The starting design was a helical minibinder of 84 residues, set against a hybrid cluster protein-associated redox disulfide domain-containing protein from Anaerosporobacter.

Target: MCMNTIMNYEDEITEQSIISDIIKHHPENADVLLMAGMHCVSCPSSRSETLEEACAVHGLDLDLILSQLL

Starting design: SNPEARARLNSEVMRVKERILEEAEDVEEEEVEDVVEDFREEMLRRVADMEASPAIIARYIRIGAAFLGMRLRQQIARRRARRQ

Predicted structure:
Amino acid sequence: MCMNTIMNYEDEITEQSIISDIIKHHPENADVLLMAGMHCVSCPSSRSETLEEACAVHGLDLDLILSQLL
Amino acid sequence: SNPEARARLNSEVMRVKERILEEAEDVEEEEVEDVVEDFREEMLRRVADMEASPAIIARYIRIGAAFLGMRLRQQIARRRARRQ
Repeated sequence: MCMNTIMNYEDEITEQSIISDIIKHHPENADVLLMAGMHCVSCPSSRSETLEEACAVHGLDLDLILSQLL
Repeated sequence: SNPEARARLNSEVMRVKERILEEAEDVEEEEVEDVVEDFREEMLRRVADMEASPAIIARYIRIGAAFLGMRLRQQIARRRARRQ
């Protein structure tokens, strides 16, 4: 693990991932966040929040969103 | 063209979802599943001529339906909170 760095799965999205990084990770992720009701995906303040923080602010189901992100 | 097809599909999901949410001012918890089914039916009509794979279409409709249900419940909760 520590010595064998494979780029697969090391880029998995977590509750601590930043919104802007999630969108860069895969284009469909912006679609998922918008469909989830995160209307401020393009807002400056949302871009610097973790997924967990954004879900708390918007009252969104963190686990449901995580299950849909790529 | 995958990116353009996905963008159009996402736009339609968002448009239909937001319209339903605007019309759902008096929707009760017991009606949420019926409203979500109306969303699915309307989406199936709108995507008939889109150039996205059936798998992508099914995925976006399923995601949209799940989140519409969540948004409806939040809207219900927000209505109840406004009684303060």

The binder lay on the target with its first and third helices. From helix 1, Arg6, Asn10, Val13 and Met14 ran along the target's Glu28, Asp31, Leu34 and Met35. From helix 3, Arg59 and Tyr60 hydrogen-bonded to the target's Gln68 backbone and Asp31 respectively, while Ile63, Phe67 and Met70 covered a largely nonpolar patch around its Met35 and Leu64. All structures and binding changes described here were computed, not observed in experiments.

## Design 1

N10L+R71Y gave a much poorer predicted binder. In the parent, the best design so far, Asn10 rested against the target's Asp31 and Arg71 had no steady contact. The variant could not be placed reliably, leaving it unclear which change was responsible.

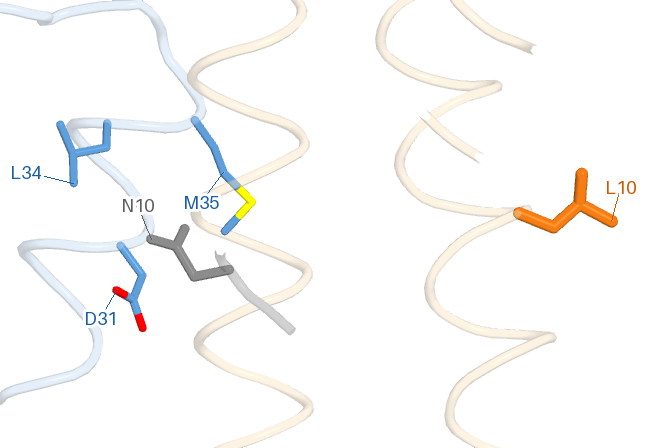
N10L overlaid on the parent's pose, with the old side chain gray, the new one orange and target Asp31, Leu34 and Met35 blue. These views use one predicted model apiece and draw its polar contacts as dashes; the description keeps to bonds found in a majority of the models.

## Design 2

With R59W+M70I+Q74E, the design was a far poorer predicted binder and had no dependable pose. Tryptophan could hardly copy Arg59's long reach to the target's Gln68 backbone, and branched isoleucine may have fitted its Asp61 and Leu64 less well than Met70. Gln74 had made no lasting contact.

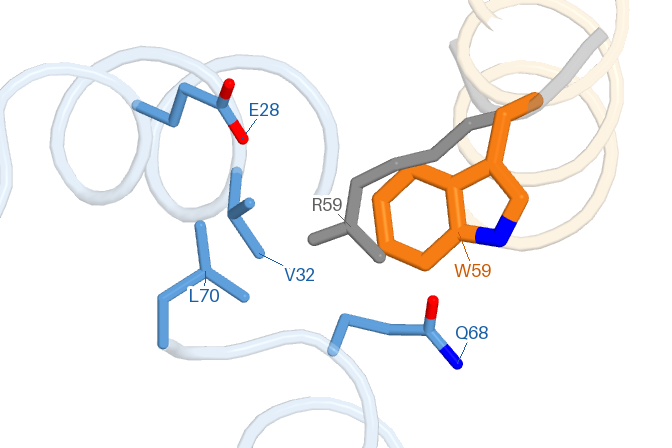
R59W on the parent's pose, near target Glu28, Val32, Gln68 and Leu70.

## Design 3

K17F+E42R+R71L was about as good a predicted binder as the parent, which was retained. Phe17 only grazed the target's Met35, as lysine had, and positions 42 and 71 stayed out of steady contact.

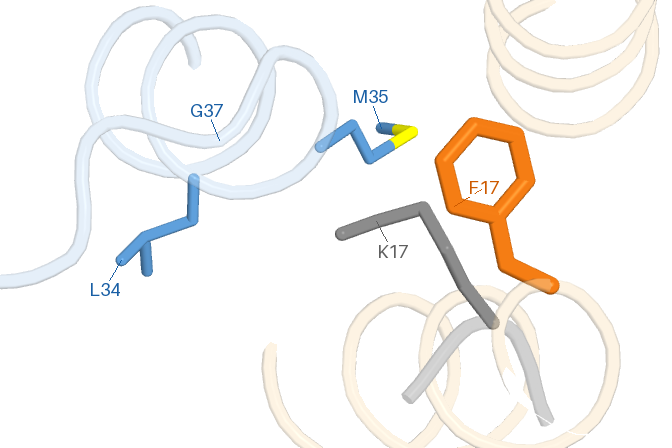
K17F beside target Leu34, Met35 and Gly37.

## Design 4

M14R made a better predicted binder and became the parent. Arginine lay against the target's Leu34 and Met35 just as methionine had, presumably using its aliphatic stem. The unchanged contacts do not explain the gain.

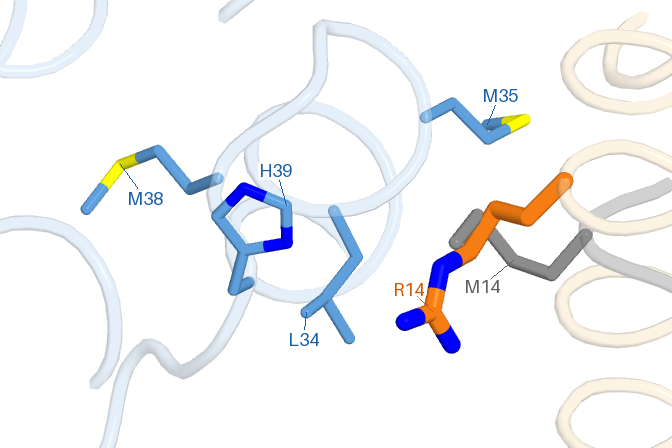
M14R with target Leu34, Met35, Met38 and His39.

## Design 5

V13I alone produced a much poorer predicted binder. Val13 had packed against the target's Met35, and with one more carbon there the model found no convincing arrangement. This suggests a snug fit with little spare room.

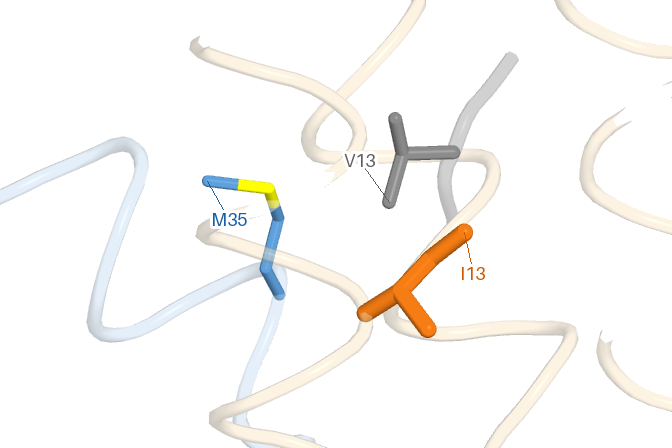
V13I on the parent's pose, against target Met35.

## Design 6

F67T was also a far poorer predicted binder, with no trustworthy pose. The ring of Phe67 had spanned the target's Met35, Ala36, Leu64, Ile65 and Gln68, bridging two helices. Small, polar threonine probably left that greasy surface uncovered.

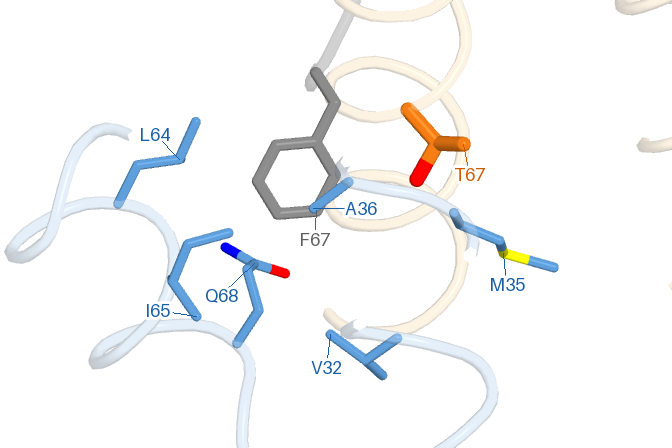
F67T among target Val32, Met35, Ala36, Leu64, Ile65 and Gln68.

## Design 7

The A66L+F67L design was a much poorer predicted binder. Leucine kept position 67 hydrophobic but lacked the ring's breadth, and it added bulk at 66, where alanine had just brushed the target's Leu64. Either could have contributed to the loss of a reliable pose.

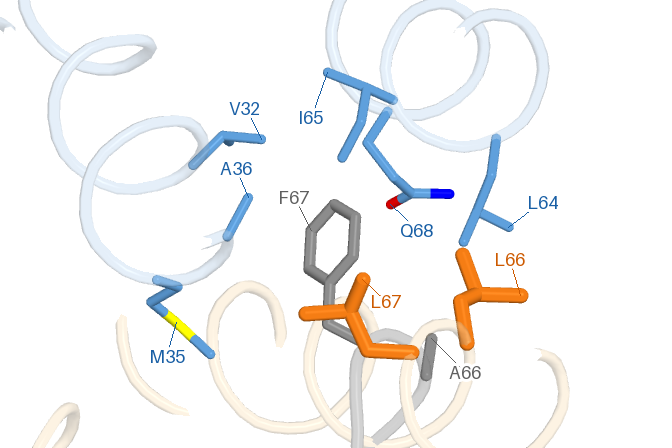
F67L and A66L facing target Met35, Ala36, Leu64 and Ile65.

## Design 8

N10I+Q74N+A81R yielded a far poorer predicted binder that could not be positioned with confidence. In this parent Asn10 hydrogen-bonded to the target's Asp31, which isoleucine cannot do. Gln74 and Ala81 had no steady contacts, so suspicion falls on position 10, without proof.

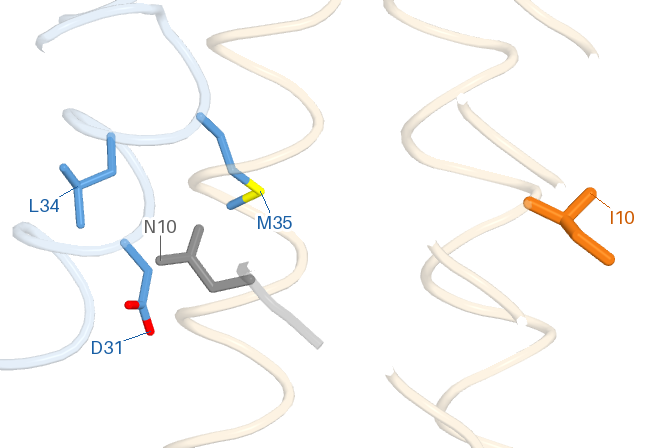
N10I on the parent's pose, near target Asp31, Leu34 and Met35.

## Design 9

I56Q+M70A was a much poorer predicted binder, again without a settled pose. Alanine was probably too short to replace Met70 against the target's Asp61 and Leu64. Ile56 had only skimmed the target's Glu28, but may have supported the binder's own fold.

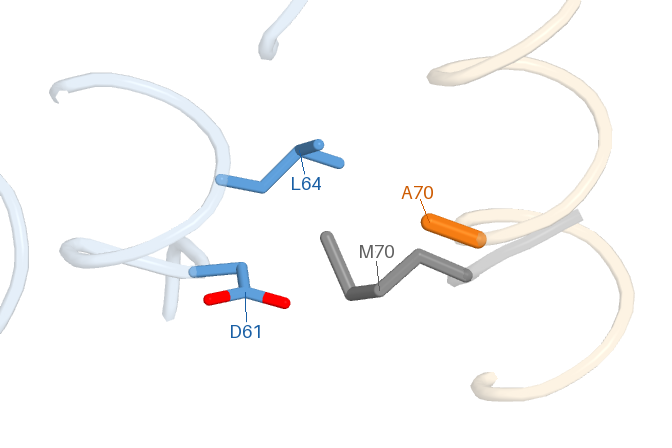
M70A opposite target Asp61 and Leu64.

## Design 10

N10L+P54E+R71L gave a better predicted binder, and all three changes were carried forward. Leu10 gave up the hydrogen bond to the target's Asp31 but still packed there, and it reached Leu34 as well. Leu71 lightly touched the target's Ala36, while Glu54 stayed clear. The binder's Ala66 settled against the target's Leu64, and Arg14 left Met35.

Wider nonpolar coverage may have outweighed the lost bond. N10L had also been in design 1, so that result probably reflected Tyr71 or the different background.

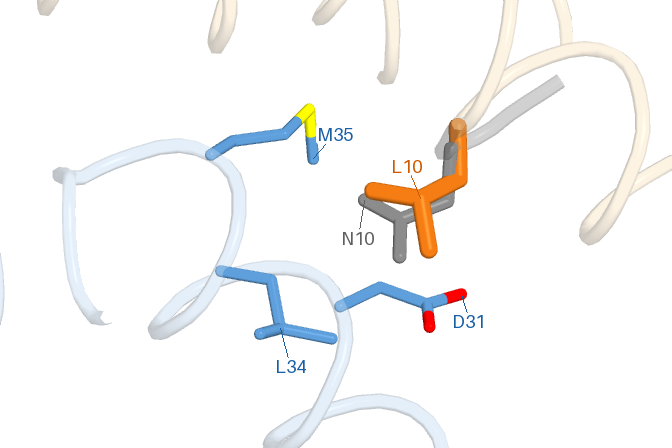
N10L with target Asp31, Leu34 and Met35.

## Design 11

Adding K17Q+I20L made a better predicted binder and the next parent. Where lysine had scarcely met the target's Met35, Gln17 hydrogen-bonded to its backbone, a natural role for an amide. Leu20 made no steady contact, though it was not tested separately.

Helix 3 also adjusted, with Phe67 gaining the target's Val32 and Met70 gaining its Ala36 and Leu60. Ala66 lost its packing, and a hydrogen bond from the binder's Arg62 to the target's Gln68 disappeared.

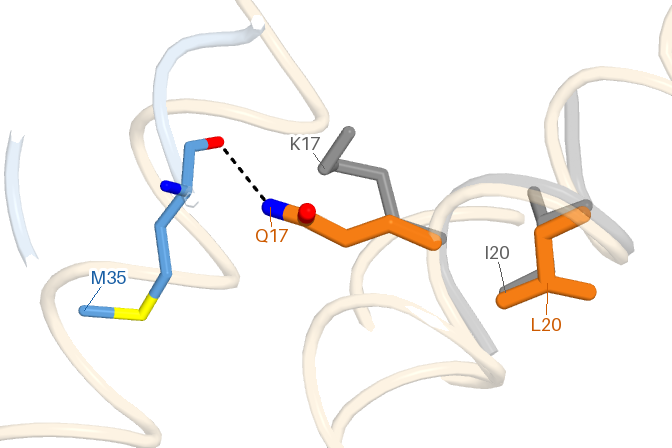
K17Q and I20L, shown with target Met35.

## Design 12

R59I by itself was a much poorer predicted binder. Arg59 had formed a salt bridge with the target's Glu28, hydrogen-bonded to its Gln68 backbone and packed on its Leu70. Isoleucine kept only a glancing touch on Leu70, and Met70 of the binder lost the target's Ala36. New contacts from Arg62 and Ile63 did not compensate, which suggests that arginine's charge and reach mattered.

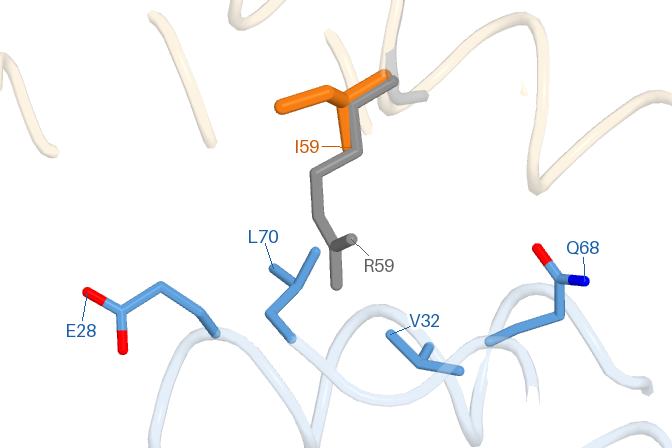
R59I amid target Glu28, Val32, Gln68 and Leu70.

## Design 13

L10F+Y60K+L71I turned out a far poorer predicted binder. Leu10 and Tyr60 had both sat on the target's Asp31 and Met35, the tyrosine hydrogen-bonding to Asp31. Now Phe10 lay on the target's Leu70, Lys60 bonded to the backbone of its Ser67 and Leu70, and Ile71 added Met35 to its Ala36 contact. Such different partners imply that the binder had shifted into a less favorable position.

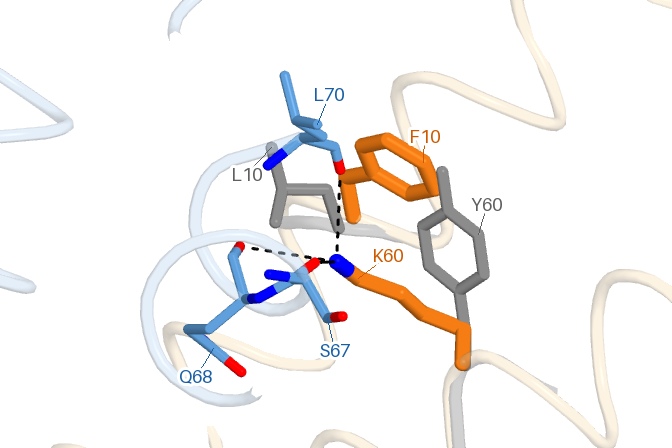
Y60K and L10F near target Ser67, Gln68 and Leu70, with the old binder laid onto the new pose.

## Design 14

A5I+R14L+Q74N was a better predicted binder and replaced the parent. Arg14 had packed on the target's Leu34, whereas Leu14 lay on Met35, a good hydrophobic match, and Leu10 withdrew from that methionine. Gln74 had by now been bonding to the target's backbone at His58 and Gly59; the shorter Asn74 kept only Gly59. Arg62 regained its bond to the target's Gln68, and Ile5 had no steady contact. No single change can be credited.

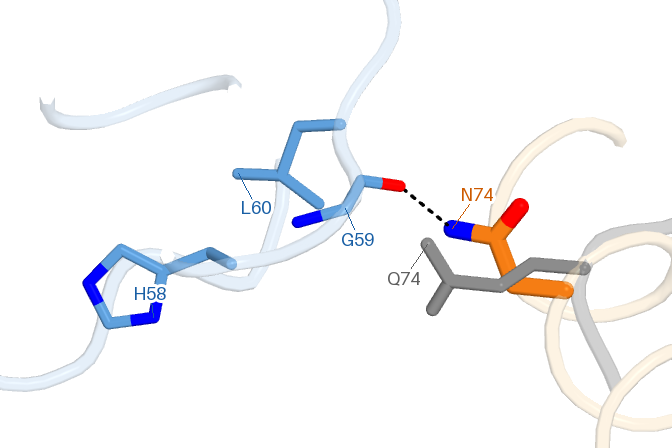
Q74N beside target His58, Gly59 and Leu60.

## Design 15

I63T+A66H+F67W gave a much poorer predicted binder with no credible pose. Threonine put a hydroxyl where Ile63 had packed on the target's Met35 and Gln68. Tryptophan may have overfilled the site of Phe67, and histidine may have crowded the target's Leu64, but these effects cannot be separated.

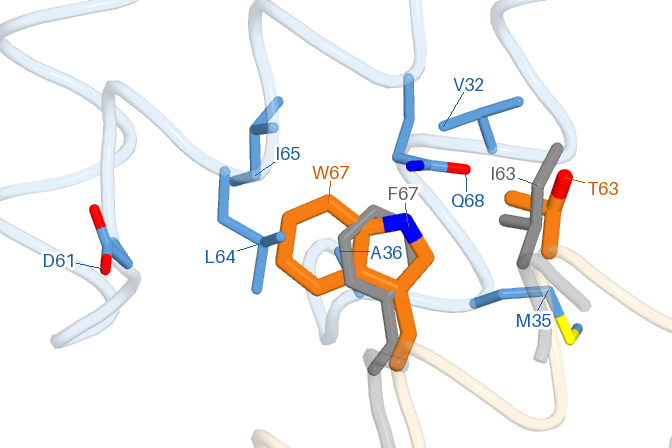
F67W and I63T against target Val32, Met35, Leu64 and Gln68.

## Design 16

With V13I+L14Y+A66S, the result was a far poorer predicted binder. Ile13 still packed on the target's Met35, but Tyr14 left it for His39, and Arg59 lost its bond to the target's Gln68 backbone. Ser66, like alanine, hardly touched the target's Leu64. Given design 5, extra bulk over Met35 is a plausible cause.

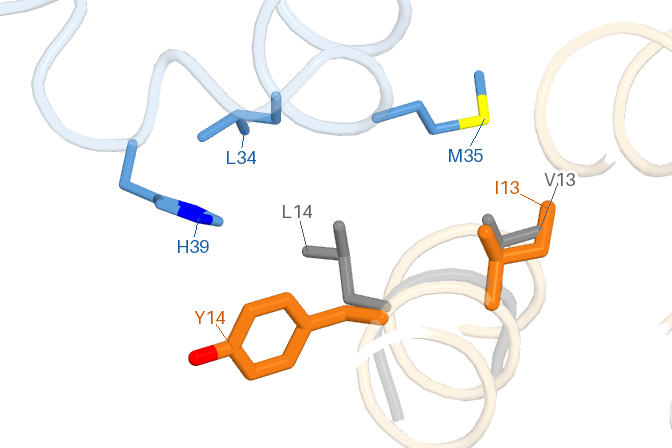
L14Y and V13I with target Leu34, Met35 and His39.

## Design 17

E42T+I56D+L71H was a much poorer predicted binder, and its pose was uncertain. Leu71, by then packed on the target's Ala36, became a polar ring, and Asp56 brought negative charge near the target's Glu28, which isoleucine had just touched. Both could have hurt; Glu42 had been away from the interface.

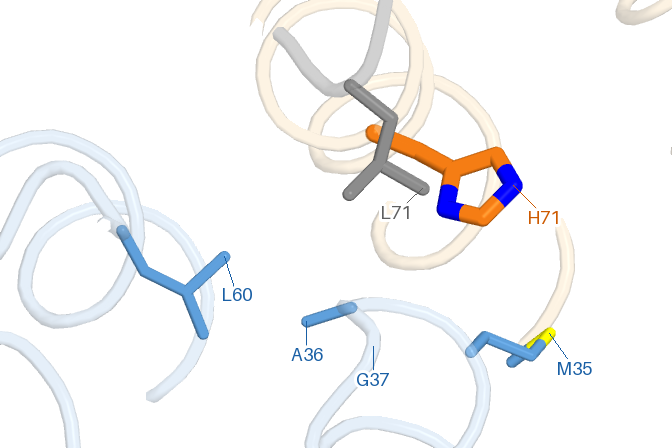
L71H near target Met35, Ala36, Gly37 and Leu60.

## Design 18

Y60E+F67L made a poorer predicted binder. Glu60 still packed on the target's Met35, but replaced tyrosine's hydrogen bond to Asp31 with a nearby like charge. Leu67 held the target's Val32, Met35, Ala36 and Leu64 but fell short of Ile65 and Gln68. Arg59 also lost its salt bridge and its packing on the target's Leu70. Repulsion and reduced coverage probably outweighed the new packing from Leu10, Leu14 and Ile63.

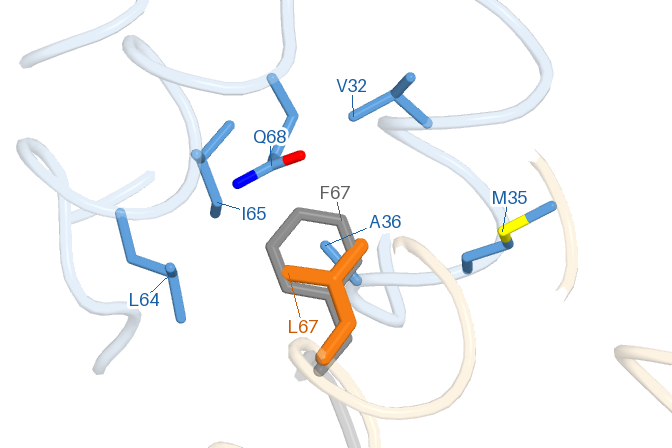
F67L among target Val32, Met35, Ala36, Leu64, Ile65 and Gln68.

## What the predictions favor

Design 14 was the best overall, a far better predicted binder than the start, with a confidently modelled interface. Relative to the start it carried A5I+N10L+M14L+K17Q+I20L+P54E+R71L+Q74N.

Final design: SNPEIRARLLSEVLRVQERLLEEAEDVEEEEVEDVVEDFREEMLRRVADMEASEAIIARYIRIGAAFLGMLLRNQIARRRARRQ

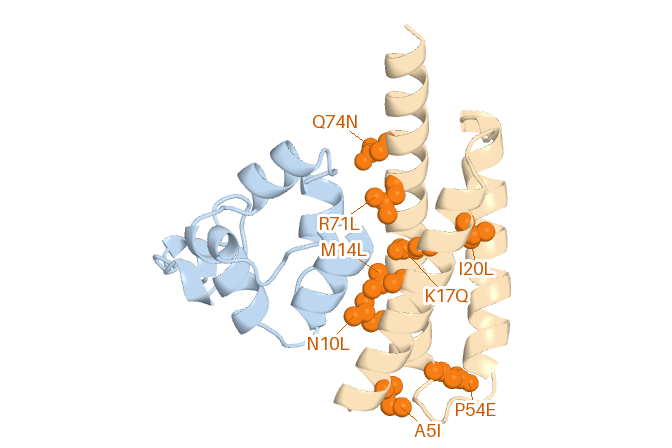
The final complex, with the target pale blue, the binder pale orange and side chains that differ from the start as orange spheres.

The predictions favored a closely fitted hydrophobic center over the target's Met35 and the neighboring Val32, Ala36, Leu64 and Ile65. On the binder, that meant a broad phenylalanine at 67, a small valine at 13, and Ile63 and a long, flexible Met70 alongside. Leucines at 10, 14 and 71 extended the cover, though each arrived with other changes, and position 14 also accepted arginine.

Around that center, the models favored polar partners for the target's acids and backbone. The binder's Arg59 tied target Glu28 to the Gln68 backbone, Tyr60 bonded to target Asp31, and Arg62 to target Gln68. The amides Gln17 and Asn74 met the target's backbone at Met35 and Gly59.

The clearest things to avoid were enlarging the binder's Val13, making Phe67 small and polar, and trading Arg59 for a short hydrophobic residue. Combined changes also argued, less directly, against shortening Met70, adding bulk at 66, or placing acidic side chains near the target's Glu28 and Asp31.